# Fitting a minibinder to a synthetase anticodon-binding domain

A proline sits within a helix near the N-terminus of this target, among leucines, alanines and valines that make a largely nonpolar site. The target is an aminoacyl-tRNA synthetase class I anticodon-binding domain-containing protein from a Vulcanimicrobiota bacterium.

Target sequence: MSDHVETLDQLPALAAQVLHDDVRVEPSGKDALAPPEARAMVEELAATADANGDRATLAAATTKDSLVQLGAKHGVKGRALYRPIRIAATGEEHGVELPILLPLLGSRRLAARIRSALTQV

Starting binder, 88 residues: SMTIKELEKKGNPEVVVLGMYIALLMLKNSKKWKKLSKKERKFIKKEIKEQEKKGEFEIDESYIEFVKKLKKILKERGIKVKDLIDKQ

Co-folded model of the target and the binder:
């Protein structure tokens, strides 16, 4: 389980990943947003969320392929791509796959979470 | 603070059915999708399409009935939500 609460009902724990506009960045994840390229990448993701306000367009902008293209623009791939986004969107190292999670958050919550996470590092 | 308690205050059925929708999307992307019959996969895809038409996730009686049937399908196929969460 990726959060600190020991025994959550599995379904409420999944729902919790998409509820709330802020995140608490786990101590172990704070270095994910330290590199300038990681910060620039997640800032661009927040701007992408702002520009794609309906669920379908956000989903198209946050597919696995779209995230890979975002990473390539900022010179990152693999863990260096996915980890900063996961920490910025959830505050945690593990959870629901990003292409499922990001469109479910919606543009407002995704942008708010990224900006919240950036204030914590 | 009160994240878990806030979910409980909104009512367990709403939180459970939202969690089930997330689990459903994870199932569709998982290796366990192949455990479902052709009819079961079509049944699930239809509900996902209906929810996507709404733009936002919406709980109504039709969806609640869908969740009851989905739970039975998952039980019969030995698919556990826990296994969908652990390592994607």
């Amino acid at each position: 389980m990726s959060d600190h609460v020991e025994t959550l009902d599995q379904l409420p724990a999944l729902a919790a990943q998409v509820l709330h506009d802020d995140v608490r960045v786990e101590p172990s994840g704070k270095d994910a947003l330290a590199p300038p390229e990681a910060r620039a990448m997640v800032e661009e993701l927040a701007a992408t969320a702002d520009a794609n306000g309906d669920r379908a367009t956000l989903a198209a902008a946050t597919t696995k392929d779209s995230l890979v293209q975002l990473g390539a623009k900022h010179g990152v791939k693999g863990r260096a791509l996915y980890r900063p986004i996961r920490i910025a969107a959830t505050g945690e190292e593990h959870g629901v796959e990003l292409p499922i999670l990001l469109p479910l958050l919606g543009s407002r919550r995704l942008a708010a979470r990224i900006r919240s996470a950036l204030t914590q590092v | 603070s009160m994240t878990i308690k806030e979910l409980e205050k909104k009512g367990n059925p709403e939180v459970v059915v939202l969690g089930m929708y997330i689990a459903l999307l994870m199932l569709k992307n998982s290796k366990k999708w192949k455990k479902l019959s052709k009819k079961e996969r079509k049944f699930i895809k239809k509900e996902i399409k209906e929810q996507e038409k709404k733009g936002e996730f919406e709980i109504d009686e039709s969806y609640i009935e869908f969740v009851k049937k989905l739970k039975k399908i998952l039980k019969e196929r030995g698919i556990k939500v826990k296994d969908l969460i652990d390592k994607q």

All structures and binding effects here were computed, not measured. Each design made swaps in the best binder so far, called the parent.

## Design 1

Leucine 18 went to phenylalanine, methionine 20 to leucine and lysine 87 to glutamine. In the binder's second helix, Leu18 had rested on the target's Ala15 and Leu19, and Met20 on its Leu11. Lys87, in the tail, had no regular partner.

With these swaps, the binder was expected to bind far less tightly, and no reliable complex emerged. Both helix positions stayed hydrophobic, so shape may have been the problem.

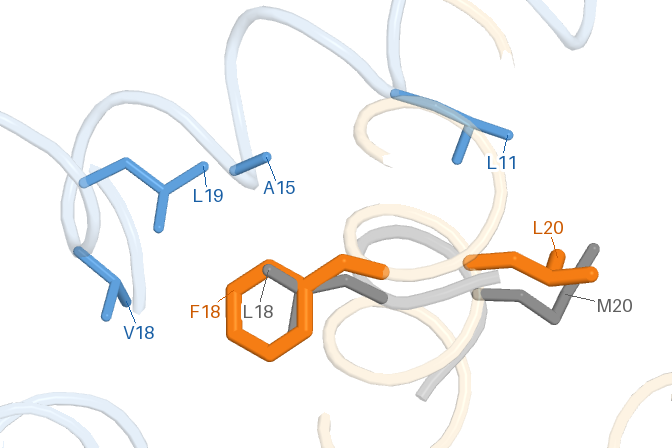
Leucine 18 to phenylalanine and methionine 20 to leucine by the target's Leu11, Ala15, Val18 and Leu19, with old side chains gray, new ones orange and target residues blue. Dashes in these pictures mark polar contacts in a single prediction; the discussion ignores those that don't recur across predictions.

## Design 2

Leucine 18 went to isoleucine, methionine 26 to serine and lysine 82 to methionine. Leu18 had touched the target's Ala15 and Leu19, Met26 its Leu14 and Val96, and Lys82 its Gln10, including a backbone hydrogen bond.

The predicted effect on binding was severely detrimental, with no dependable placement. Small, polar serine plausibly left nonpolar surface uncovered, though any of the swaps could have contributed.

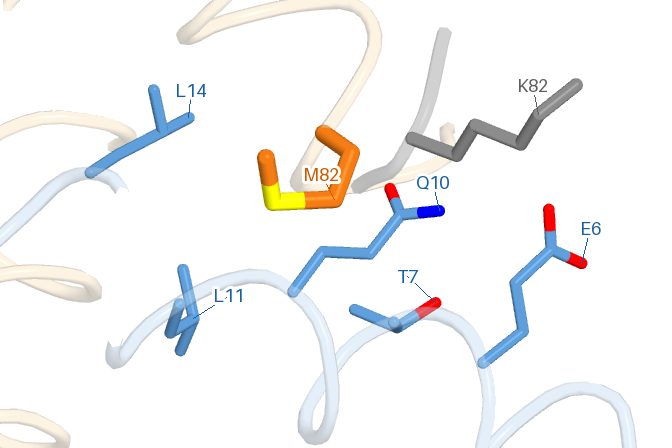
Lysine 82 to methionine near the target's Gln10, Leu11 and Leu14.

## Design 3

Isoleucine 22 went to histidine, methionine 26 to isoleucine and glutamate 56 to asparagine. Ile22 had nestled among the target's Leu14, Val18, Val96 and Leu104, with Met26 alongside. Glu56 had only grazed the target's Arg55.

The modelled complex was far less stable, and its geometry uncertain. Burying a polar histidine ring among aliphatic side chains was probably costly.

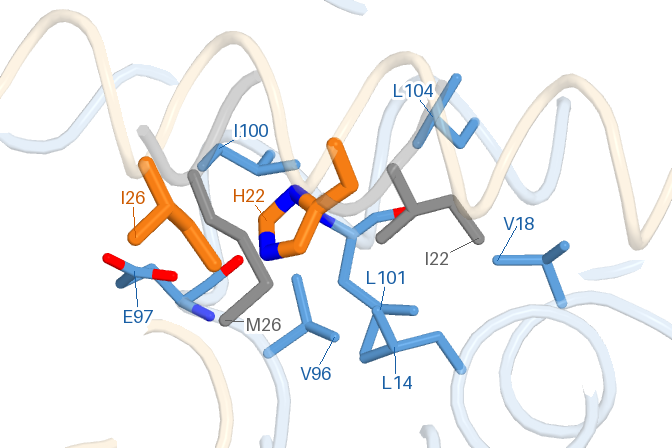
Isoleucine 22 to histidine and methionine 26 to isoleucine, overlaid on the parent's pose near the target's Leu14, Val18, Val96 and Leu104.

## Design 4

Isoleucine 22 went to leucine, isoleucine 85 to threonine and glutamine 88 to serine. Ile22 had occupied that hydrophobic patch. In the tail, Ile85 had touched the target's Leu14, and Gln88 had hydrogen-bonded to its Gly95 backbone.

This binder was expected to bind much less tightly and could not be placed reliably. Position 22 may be sensitive to branching as well as polarity, or the smaller tail residues may have lost their grip.

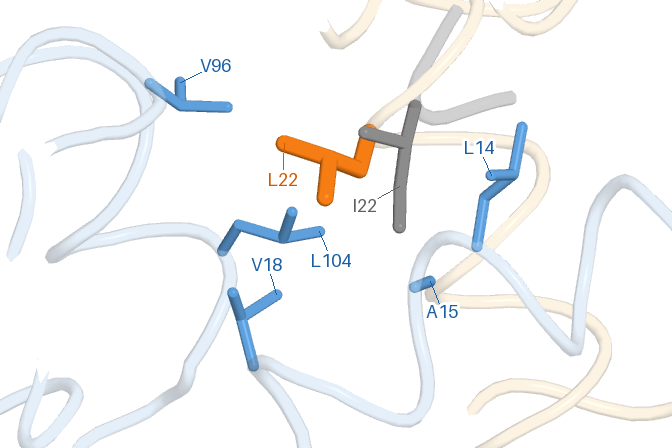
Isoleucine 22 to leucine among the target's Leu14, Ala15, Val18, Val96 and Leu104.

## Design 5

Valine 81 went to asparagine and isoleucine 85 to histidine. These tail residues had covered the target's Leu11 and Leu14, respectively.

The computed effect was strongly detrimental, leaving no trustworthy arrangement. Polar groups facing leucines would shed water without gaining hydrogen bonds, a likely penalty.

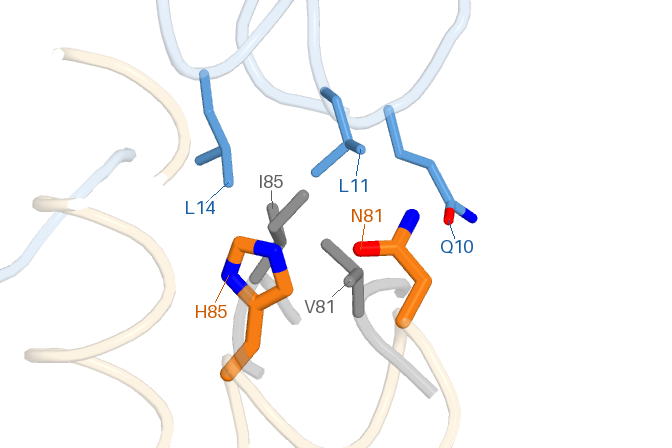
Valine 81 to asparagine and isoleucine 85 to histidine, overlaid on the parent's pose beside the target's Gln10, Leu11 and Leu14.

## Design 6

Methionine 26 went to threonine, glycine 55 to glutamine and isoleucine 85 to valine. Met26 and Ile85 had both met the target's Leu14, while Gly55, in a loop, had brushed its Arg55.

The complex was predicted to be much less stable, with no clear binding mode. Shortening both side chains around the target's Leu14 may have opened a gap.

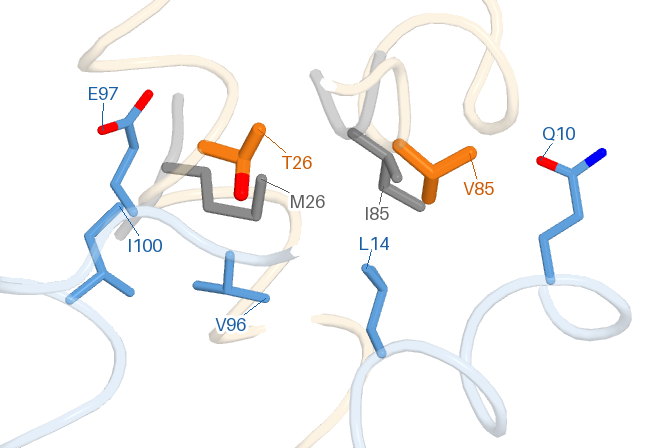
Methionine 26 to threonine and isoleucine 85 to valine near the target's Gln10, Leu14 and Val96.

## Design 7

Glycine 11 went to tyrosine and alanine 23 to valine. Gly11, in a loop, had no lasting contact, and Ala23, in the second helix, had skimmed the target's Leu11 and Leu14.

With this pair, the binder was expected to bind more tightly, and it became the parent. Tyr11 lay against the target's Pro12, while Val23 still made only slight contact. The binder also shifted: its Leu7, Val81 and Ile85 reached the target's Leu8, Gln10 and Gly95, respectively, and its Lys82 lost the hydrogen bond. Aromatic rings pair well with proline, making Tyr11 the likelier contributor, though it was never tested alone.

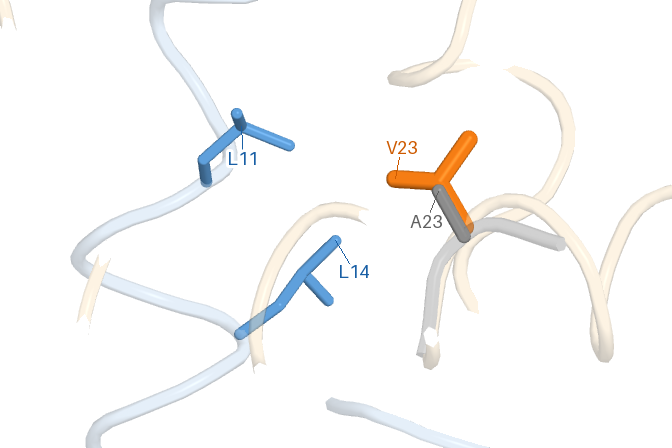
Alanine 23 to valine beside the target's Leu11 and Leu14.

## Design 8

Glutamate 58 went to lysine and lysine 71 to glutamate. Glu58 had sat in a loop without a steady partner, and Lys71, in the fifth helix, had leaned on the target's Leu8.

The predicted effect was favorable, and both swaps were carried forward. Glu71 still touched the target's Leu8 and Lys58 found no partner, so the contacts did not explain the gain.

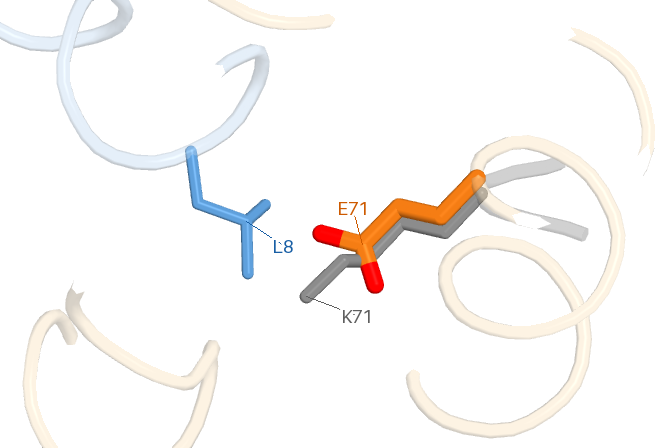
Lysine 71 to glutamate next to the target's Leu8.

## Design 9

Methionine 26 went to phenylalanine and lysine 80 to glutamine. Met26 had bridged the target's Leu14 and Val96, while Lys80 had no consistent contact.

The computed complex was far less stable, and its arrangement unresolved. Together with the serine, isoleucine and threonine variants, this suggested that position 26 suited methionine's long, flexible chain, although each came with other swaps.

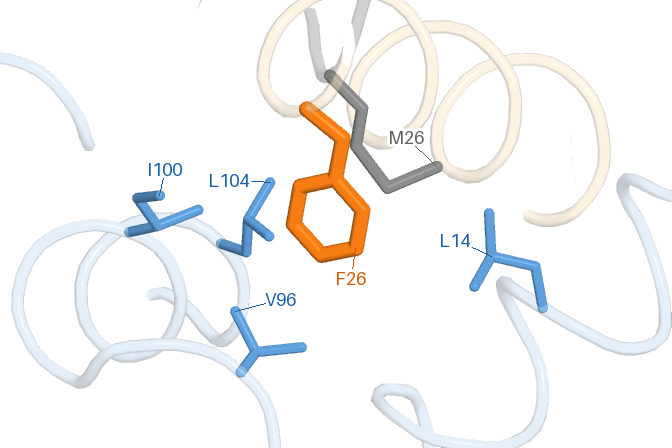
Methionine 26 to phenylalanine near the target's Leu14, Val96, Ile100 and Leu104.

## Design 10

Leucine 74 went to proline and lysine 87 to glutamine. Leu74, in the fifth helix, had grazed the target's Thr7. In this parent, Lys87 made a backbone hydrogen bond with the target's His94.

Predicted binding was far weaker. Gln87 touched His94 without that bond, Pro74 still grazed Thr7, and the binder's Lys80 gained a salt bridge to the target's Asp3. Proline lacks the amide hydrogen a helix needs, so it may have disturbed the binder's fold.

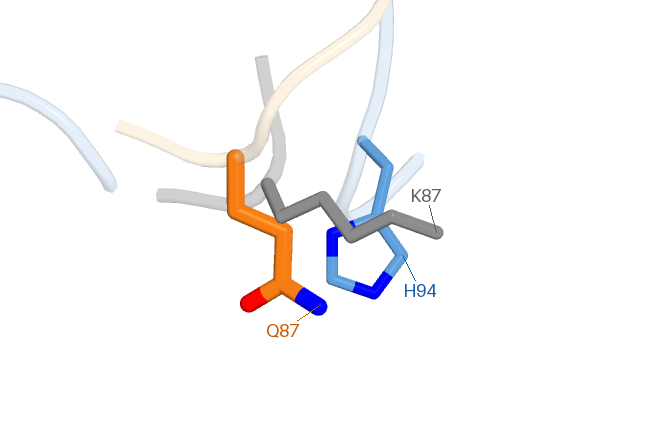
Lysine 87 to glutamine beside the target's His94.

## Design 11

Leucine 74 went to proline again, now with lysine 80 to alanine. Leu74 had lightly touched the target's Thr7, and Lys80 had been unengaged.

The modelled effect on binding was heavily detrimental. Pro74 lost its contact, Ala80 brushed the target's Val5, and the binder's Leu25 reached the target's Leu104. Proline was common to this design and the previous one, strengthening the case for helix disruption.

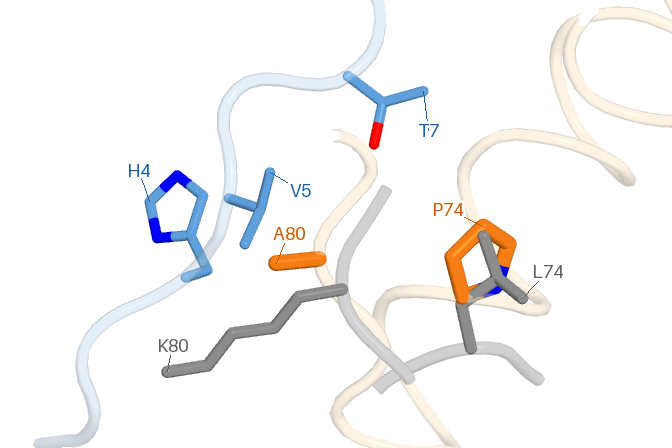
Leucine 74 to proline and lysine 80 to alanine near the target's His4, Val5 and Thr7.

## Design 12

Valine 15 went to tryptophan and leucine 18 to isoleucine. Val15 had sat on the target's Pro12, and Leu18 on its Ala15, Val18 and Leu19.

The complex was expected to be much less stable. Trp15 spread across the target's Pro12, Ala15, Ala16 and Leu19, but Ile18 lost the target's Val18. In the tail, Asp86 lost its salt bridge to the target's Arg86 and its backbone bond to Gly95, and Lys87 lost its bond to His94. Extra bulk or altered branching may have unseated the binder.

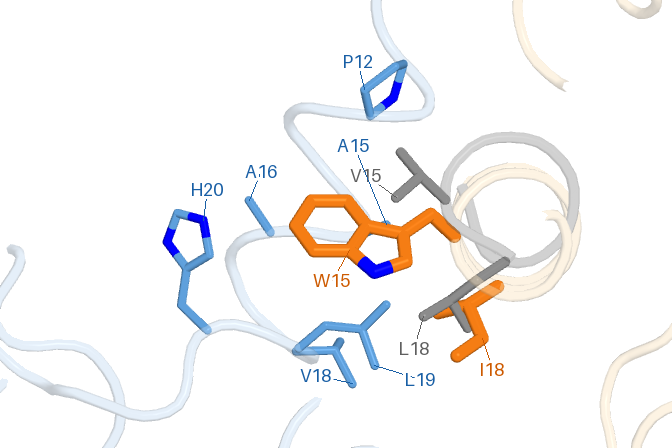
Valine 15 to tryptophan and leucine 18 to isoleucine along the target's Pro12, Ala15, Ala16, Val18 and Leu19.

## Design 13

Tyrosine 21 went to histidine, glutamate 71 to arginine and lysine 75 to asparagine. Tyr21 had rested on the target's Leu104 and Glu71 on its Leu8. Lys75 had no regular contact.

This binder was expected to bind less tightly. His21 hardly reached Leu104, Arg71 met the target's Val5 instead of Leu8, and Asn75 stayed free. The binder's Asp86 salt bridge and Lys87 hydrogen bond also vanished. Thinner coverage of the target's leucines was a plausible cause.

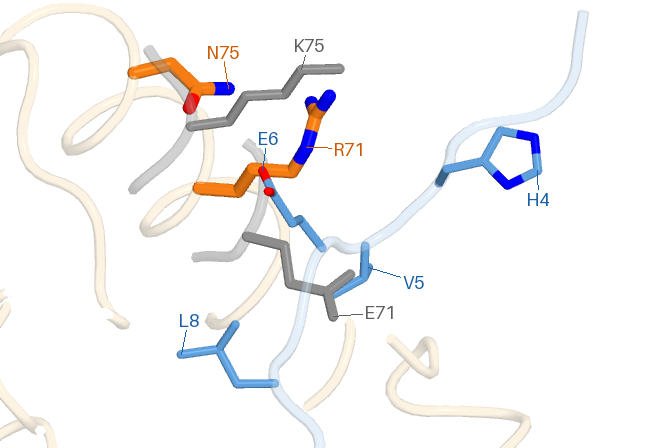
Glutamate 71 to arginine and lysine 75 to asparagine near the target's His4, Val5, Glu6 and Leu8.

## Design 14

Lysine 45 went to glutamate and lysine 82 to serine. Lys45, in the fourth helix, had no steady contact, while Lys82 had regained its backbone hydrogen bond with the target's Gln10 in this parent.

The predicted effect was about neutral, and the parent stayed. Glu45 remained unengaged and Ser82 merely brushed the target's Glu6 and Gln10, suggesting that the bond mattered little.

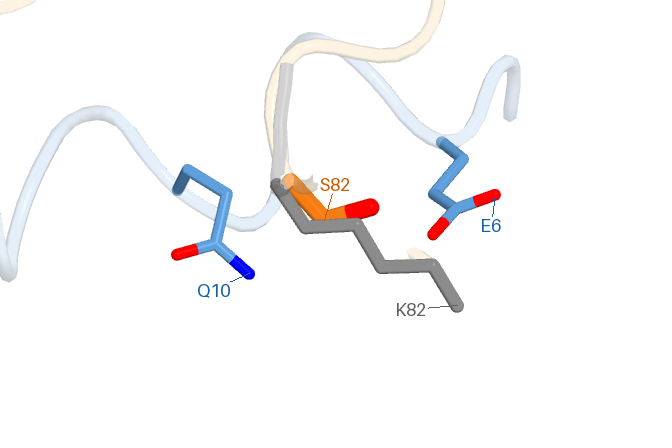
Lysine 82 to serine beside the target's Glu6 and Gln10.

## Design 15

Methionine 20 went to glutamine and lysine 80 to glutamine. Met20 had lain against the target's Thr7 and Leu11, while Lys80 had no partner.

The modelled complex was far less stable. Gln20 scarcely touched either residue and Gln80 stayed free. The binder's Leu7 also lost the target's Pro12, and its Lys87 lost the bond to His94. An amide probably made a poor substitute for methionine's nonpolar tip.

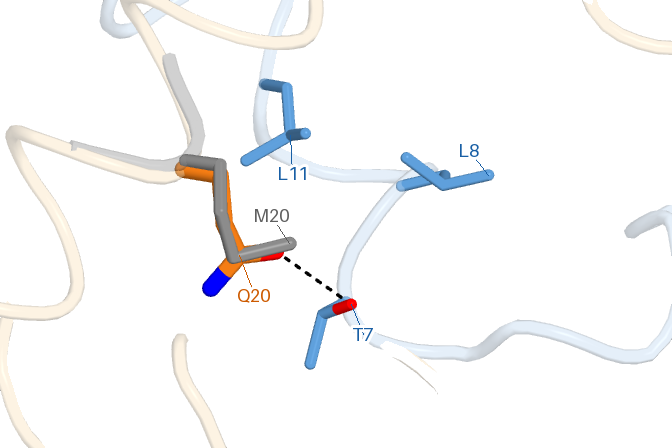
Methionine 20 to glutamine near the target's Thr7, Leu8 and Leu11.

## Design 16

Phenylalanine 57 went to asparagine, glutamate 71 back to lysine and lysine 82 to serine. Phe57, in a loop, had no stable contact. Glu71 had touched the target's Leu8, and Lys82 had bonded with its Gln10.

With these swaps, the binder was expected to bind more tightly, and all were kept. Lys71 stayed on Leu8, while Asn57 and Ser82 had no steady partners. The binder's Leu25 gained the target's Leu104, and its Lys87 lost the His94 bond. Both shifts had also accompanied poorer predictions, so the cause remained unclear.

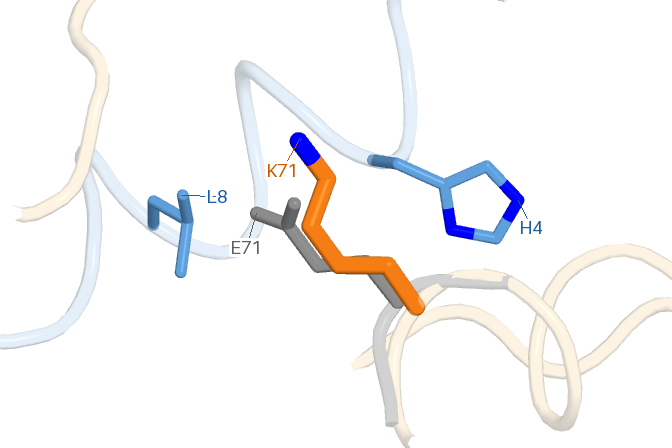
Glutamate 71 to lysine by the target's His4 and Leu8.

## The overall best

Design 16 was the best, with a confidently modelled interface and far stronger predicted binding than the start. It carried Tyr11, Val23, Asn57, Lys58 and Ser82.

Final binder: SMTIKELEKKYNPEVVVLGMYIVLLMLKNSKKWKKLSKKERKFIKKEIKEQEKKGENKIDESYIEFVKKLKKILKERGIKVSDLIDKQ

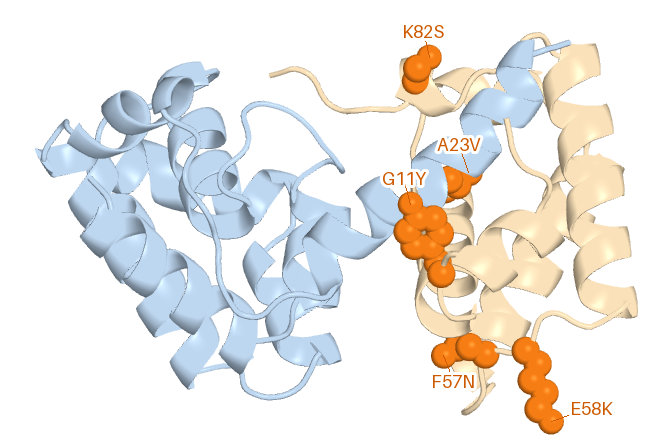
The final complex, with the target pale blue, the binder pale orange and side chains that differ from the start as orange spheres.

## What this target wants

The predictions favored a closely fitted, nonpolar second helix, though grouped swaps left individual preferences tentative. The binder's Leu18 covered the target's Ala15, Val18 and Leu19, and Met20 its Leu11. Ile22 and Met26 shared the target's Leu14 and Val96, while Tyr21 and Leu25 met its Leu104. Around the target's Pro12, the favored arrangement was an aromatic at binder position 11, a compact valine at 15 and leucine at 7.

In the tail, the predictions favored nonpolar Val81 and Ile85, with the binder's Asp86 pairing with the target's Arg86 and Gly95 backbone. Position 71 accepted either charge while touching the target's Leu8, and the hydrogen bonds from binder positions 82 and 87 appeared dispensable.

The predictions argued against polar groups on the hydrophobic face, tryptophan at 15, proline at 74, and even conservative reshaping at 18, 20, 22 and 26.